# Mutations in a minibinder directed at an HTH rpiR-type domain-containing protein

The target was an HTH rpiR-type domain-containing protein from Lactococcus.

Target sequence: MNHLTSVEIYIWNYLEENKTKVIQMTVAQIAESAHVSPSSIIRTLKKKNFSGFSEYKNTAKIKMNTNKWIHGLSESANQVVSETIEELLRTVRLLESENLS

Starting binder sequence: NRAAIRAEAIKHAIAQGGRNGLSFEQTVNLFEAKLMHRNNIAGISREMRKAAAEYRAAKGDKKKRKKLRDIWNFLKSLRGEVQPMLAKVIRILQ

All structures and binding effects described here were predicted computationally, and none was measured.

## 1. Mutant A3K/A53R/I92A

The binder mutations A3K/A53R/I92A were computed to be neutral, and the starting design remained the parent sequence. In helix 3, I92 had rested against target L100 and S101, whereas the shorter alanine only grazed L95 and L100, suggesting that this packing was dispensable. Binder positions 3 (helix 1) and 53 (helix 2) had no persistent target contact before or after.

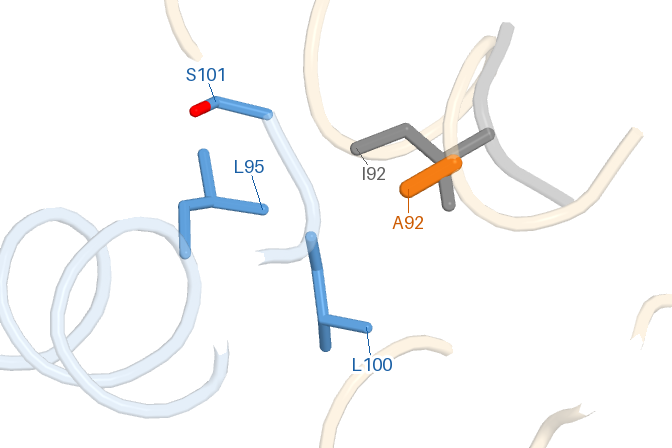
I92A near target L95, L100 and S101, with the old side chain gray, the new one orange and target residues blue. Each close-up shows one of several predicted models, with close polar atoms joined by dashes; the text goes by what most predictions agree on, which may be fewer bonds.

## 2. Mutant L30W/F74L/L75I

L30W/F74L/L75I was computed to be strongly unfavorable, and the complex could not be modelled reliably. In the parent sequence, L30 (helix 2) had met target L94 and L100, while in helix 3, F74 had met target I70 and V81 and L75 had brushed V81. All three replacements were hydrophobic, so altered shape may have been responsible.

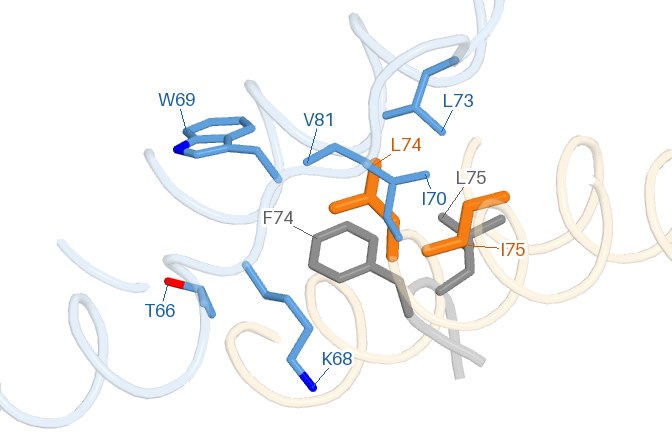
F74L and L75I superposed on the parent complex, near target W69, I70, L73 and V81.

## 3. Mutant H37N/K67F/L75I

A strongly unfavorable effect was computed for H37N/K67F/L75I, which had no dependable placement on the target. Binder H37 (helix 2) had lain against target E87 and L88 and hydrogen-bonded to T91, a dual role that the smaller asparagine might not fill. K67 and L75 in binder helix 3 had made only marginal contacts, but their mutations could also have contributed.

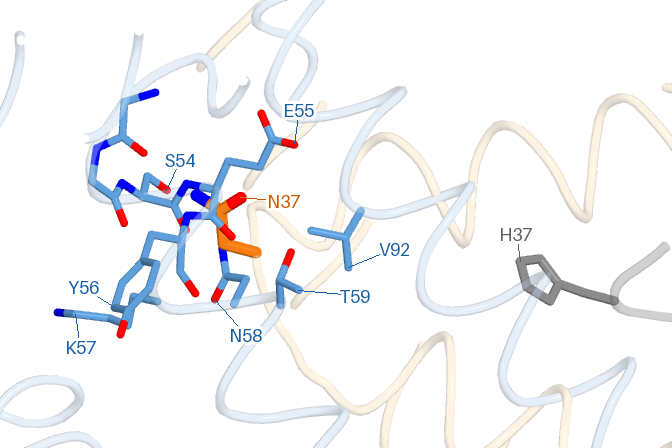
H37N superposed on the parent complex, with target G52 through T59 and V92.

## 4. Mutant L78M/E81S

The helix 3 pair L78M/E81S was computed to be neutral and was not retained. The flexible methionine kept leucine's contacts with target V81 and T84 and also reached I85. Serine gave up glutamate's contact with target N65 and only skimmed L88. Elsewhere, binder Q26 settled against target E98, but these exchanges brought no net predicted benefit.

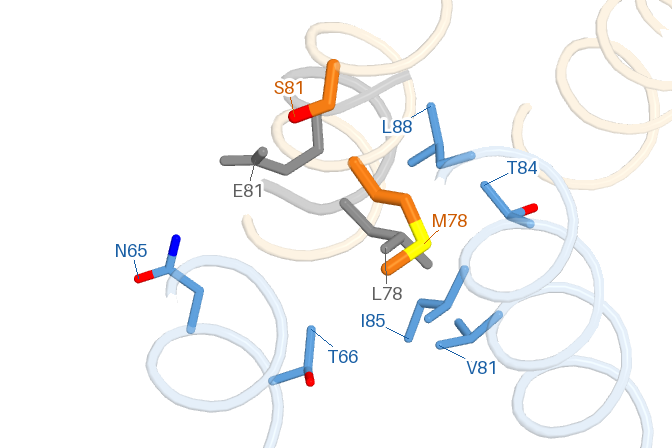
L78M and E81S with target N65, V81, T84, I85 and L88.

## 5. Mutant T27N/N29E/K88F

T27N/N29E/K88F was computed to be favorable and became the parent sequence. In helix 3, K88 had contacted target L95 alone, whereas phenylalanine also covered L100 and S101. An aromatic ring plausibly suited this leucine patch better than a charged side chain, although K88F was not tested alone.

In binder helix 2, position 27 stayed clear of the target and position 29 remained against target L94. Binder D70 gained contact with target W69, while binder L30 and E81 lost target L100 and N65, respectively.

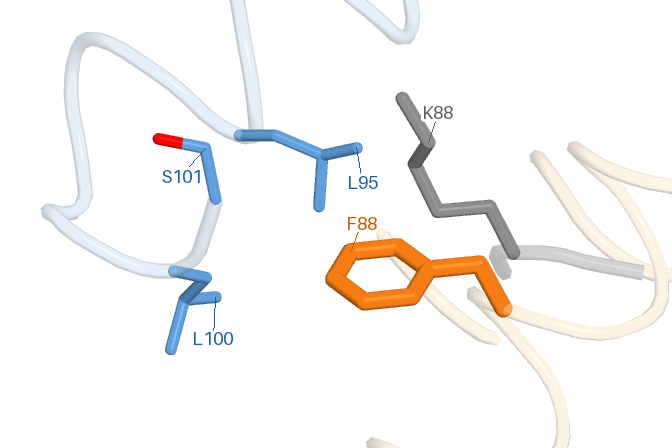
K88F beside target L95, L100 and S101.

## 6. Mutant L30K/A33E/F74N

Relative to the new parent sequence, L30K/A33E/F74N was computed to be neutral and was set aside. In helix 2, K30 still touched target L94, but E33 placed a negative charge near target E87. Binder F74 had contacted target N65, T66, W69 and V81; asparagine instead lay against K68 and hydrogen-bonded to its backbone. New contacts from binder S77, L78 and E81 to target W69 may have offset the losses, which included the hydrogen bond from binder Q26 to target E98.

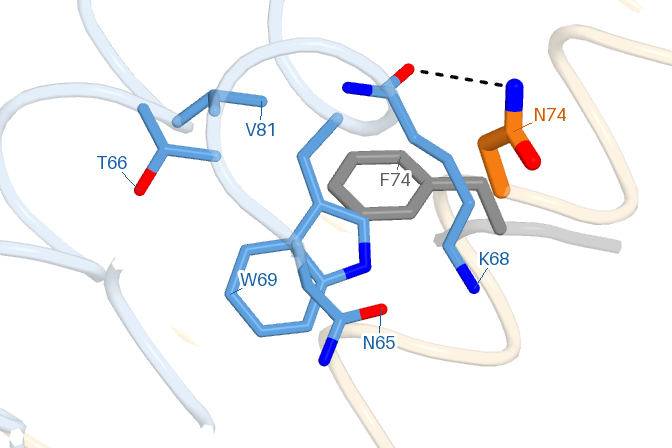
F74N among target N65, T66, K68, W69 and V81.

## 7. Mutant N1S/K76H

No appreciable change was computed for N1S/K76H, and the parent sequence was kept. Neither the binder's N-terminal residue nor position 76 in helix 3 engaged the target consistently with either side chain.

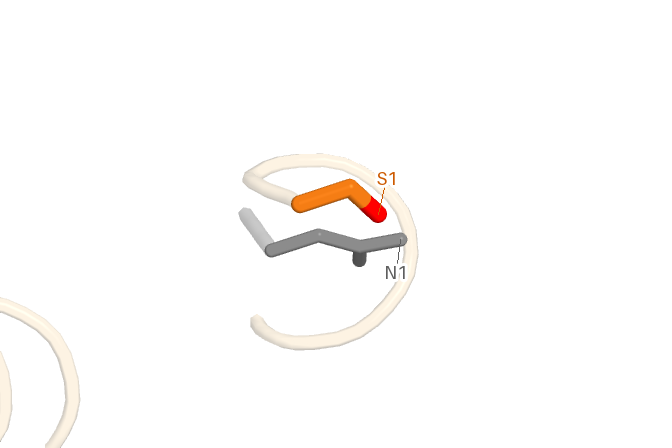
N1S, with no target residue close enough to be drawn.

## 8. Mutant E47M/V82F/M85I

E47M/V82F/M85I was computed to be strongly unfavorable. Binder E47 (helix 2) had hydrogen-bonded to target S76 and packed against S76, A77 and V80. Methionine kept only A77 and V80, and binder K50 also lost its hydrogen bond to S76. In binder helix 3, F82 added target T84 to its L88 contact, and I85 retained target L88 and T91. The polar losses may have outweighed the added packing and a new salt bridge from binder E81 to target K61.

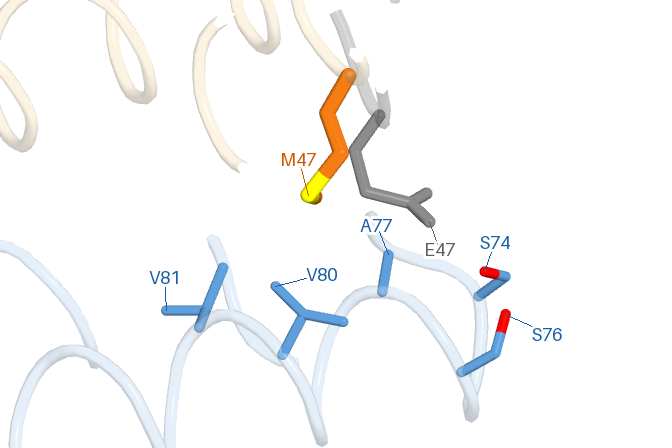
E47M near target S76, A77 and V80.

## 9. Mutant E29Y/A33W/I44S

The helix 2 combination E29Y/A33W/I44S was computed to be highly unfavorable and gave no trustworthy binding geometry. Binder E29 had touched target L94, A33 had lightly met E87 and T91, and I44 had covered V80 and T84. Crowding by tryptophan or loss of isoleucine's nonpolar surface could have accounted for the result.

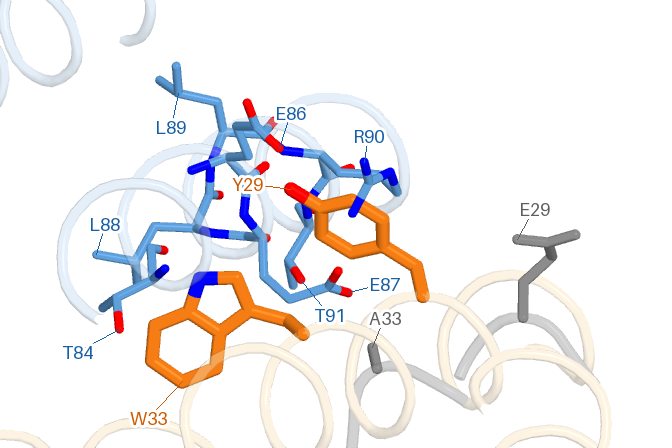
A33W and E29Y superposed on the parent complex, near target E87, R90 and T91.

## 10. Mutant Q26H/D70V/F88S

An unfavorable effect was computed for Q26H/D70V/F88S. Histidine in helix 2 preserved the hydrogen bond to target E98 and added contact with L100. In helix 3, serine only grazed target L95, where phenylalanine had spanned L95, L100 and S101. Valine lost aspartate's contact with target W69, and binder F74 exchanged target T66 and W69 for I70. Reduced packing at both ends of the helix 3 interface was a plausible cause.

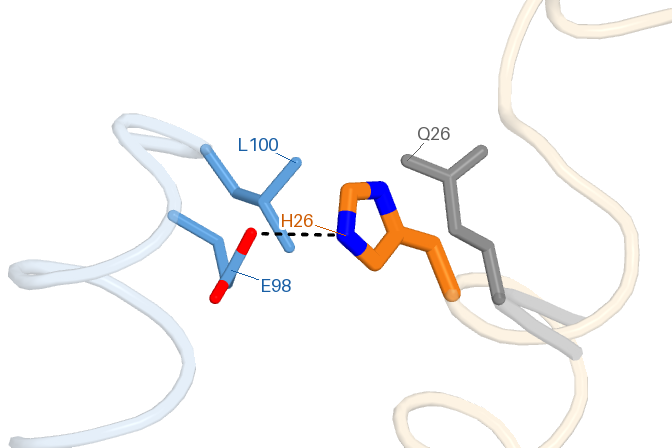
Q26H beside target E98 and L100.

## 11. Mutant E47K/E81L/F88W

E47K/E81L/F88W was computed to be strongly unfavorable. After charge reversal, binder residue 47 touched target N78 instead of S76, A77 and V80, and the hydrogen bonds from binder positions 47 and 50 to S76 disappeared. Tryptophan kept target L95 and S101 but missed L100, while binder position 81 remained marginal. Disruption around target S76 was again a candidate explanation.

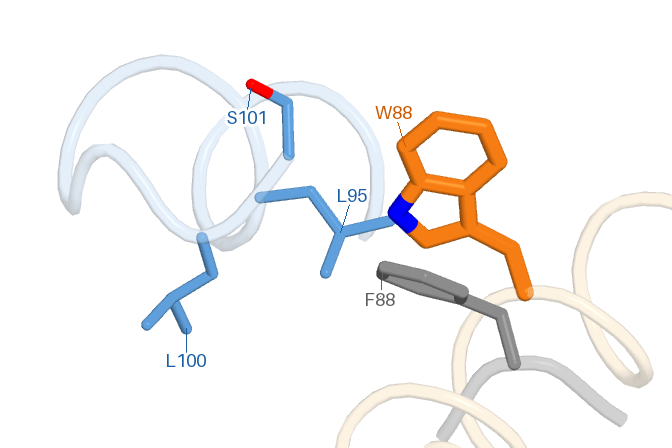
F88W with target L95, L100 and S101.

## 12. Mutant K67L/V89Y

In helix 3, K67L/V89Y was computed to be unfavorable. Tyrosine packed against target T91 and hydrogen-bonded to it, where valine had scarcely reached. However, leucine loosened lysine's contact with target G72, binder K50 lost its bond to target S76, and binder I92 left target L100. The local gain apparently did not compensate for these scattered losses.

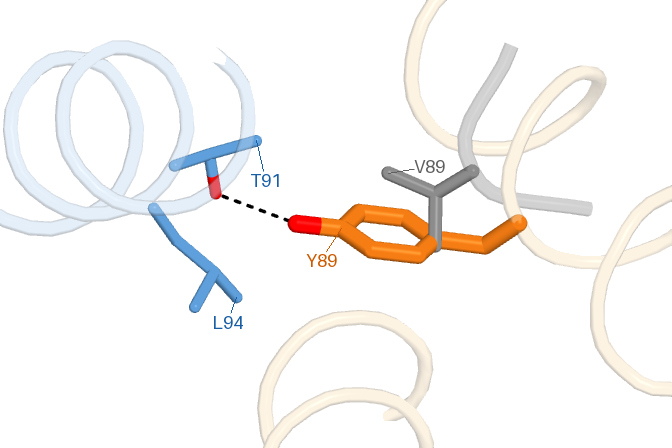
V89Y near target T91 and L94.

## 13. Mutant L30Y/E47T/F74L

The computed effect of L30Y/E47T/F74L was strongly unfavorable. Tyrosine extended binder position 30 from target L94 to L95 and L100. Leucine at binder position 74 relinquished target N65, T66 and V81, lying against K68 and W69 with a backbone hydrogen bond to the latter. Threonine touched only target A77; although polar, it was probably too short to replace glutamate at S76.

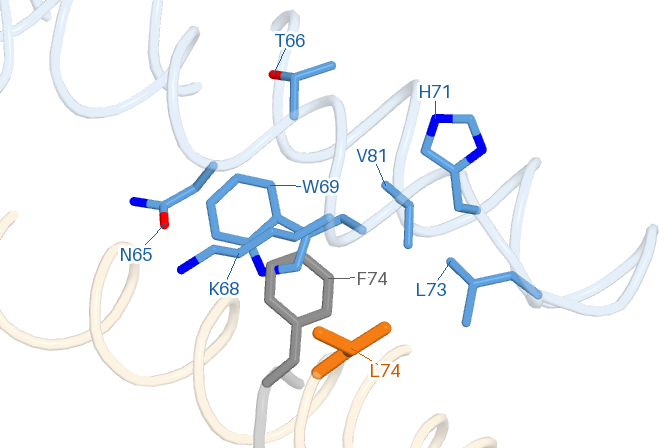
F74L among target N65, T66, K68, W69 and V81.

## 14. Mutant K76H/I92L

K76H/I92L was computed to be neutral and was not carried forward. Binder position 76 again lacked a stable partner. Leucine, similar to isoleucine in size and hydrophobicity, maintained the contact with target L100, and binder M85 additionally reached target L95.

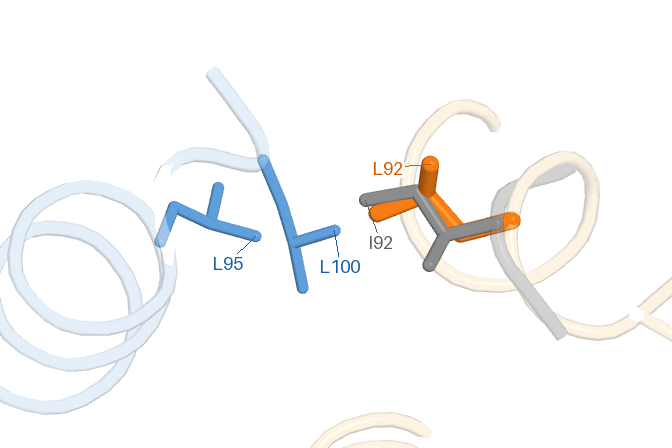
I92L beside target L95 and L100.

## 15. Mutant E47Y/K67L/E81Y

E47Y/K67L/E81Y was computed to be highly unfavorable, and its position on the target was uncertain. The mutations replaced the carboxylate bonded to target S76, the lysine against target G72 and a glutamate that skirted target L88. The result matched earlier mutants lacking binder E47, but no new contacts could be assessed.

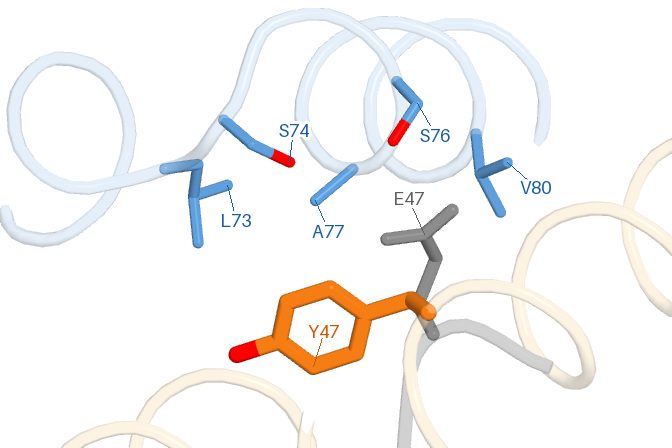
E47Y superposed on the parent complex, near target S76, A77 and V80.

## 16. Mutant E29L/E81L

Essentially no change was computed for E29L/E81L, so the parent sequence stood. Binder L29 contacted target L94 as glutamate had, and binder L81 only brushed target I62 and L88. Tolerance of E81L here suggested that the penalty in mutant 11 arose mainly from E47K, F88W or both.

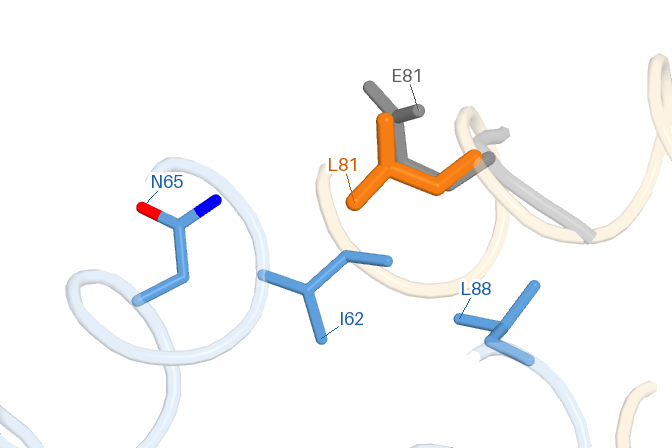
E81L with target I62, N65 and L88.

## 17. Mutant A51P/I71Y

A51P/I71Y was computed to be favorable and was adopted. In helix 3, tyrosine retained isoleucine's contact with target L73 and added W69, whose indole offered a broad surface for aromatic packing. This may have outweighed the contacts lost by binder K50, K67 and I92 with target S76, G72 and L100, respectively. Binder position 51 (helix 2) had no lasting target contact before or after, but proline can reshape a helix and might also have contributed.

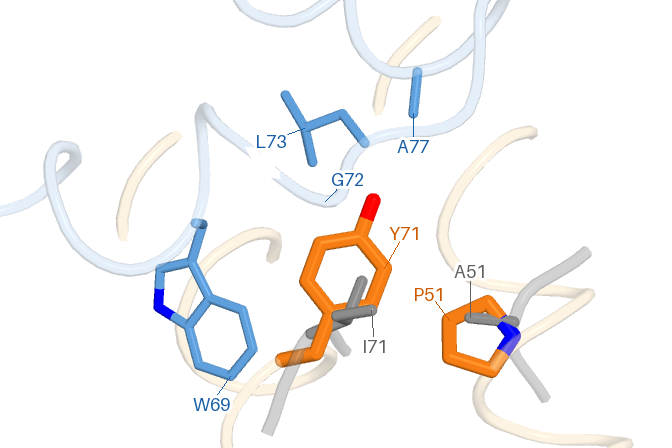
I71Y and A51P, with target W69, G72, L73 and A77.

## Final design and predicted preferences of the target

The best design carried T27N/N29E/A51P/I71Y/K88F. It was computed to be far more favorable than the starting design, and its interface was predicted with confidence.

Final binder sequence: NRAAIRAEAIKHAIAQGGRNGLSFEQNVELFEAKLMHRNNIAGISREMRKPAAEYRAAKGDKKKRKKLRDYWNFLKSLRGEVQPMLAFVIRILQ

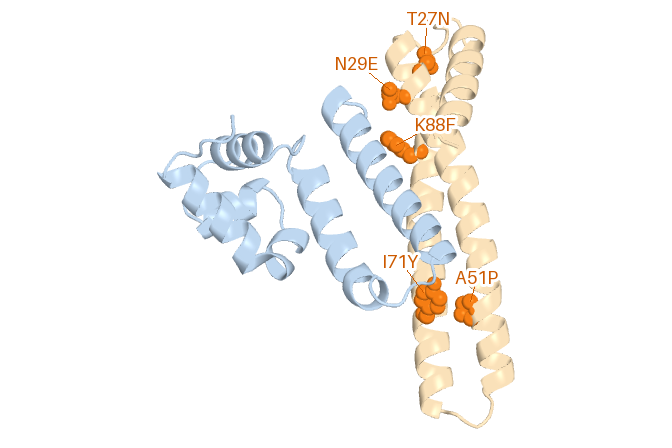
The final complex, with the target pale blue, the binder pale orange and side chains differing from the start as orange spheres.

The predictions favored a binder that laid helices 2 and 3 along the target. Nonpolar binder residues I44, L78, V82 and M85 covered target V81, T84, L88 and T91. Aromatic residues flanked them, with binder Y71 and F74 around target W69 and binder F88 on target L95 and L100. Polar interactions joined binder E47, H37, Q26 and R2 to target S76, T91, E98 and E87, respectively.

The most consistent predicted preference was for glutamate at binder position 47: every mutant with methionine, lysine, threonine or tyrosine there was strongly unfavorable, although each carried other mutations. With the same caveat, the predictions argued against replacing binder H37, I44 or F88, placing bulky aromatics at positions 30 and 33, or introducing K67L, F74L or L75I. Position 74 did not strictly require a ring, since asparagine was tolerated in one combination. Leucine at binder positions 29 and 81, or alanine or leucine at 92, made little computed difference. Overall, the predictions favored adding aromatic packing at the ends of the interface while preserving its center and the glutamate facing target S76.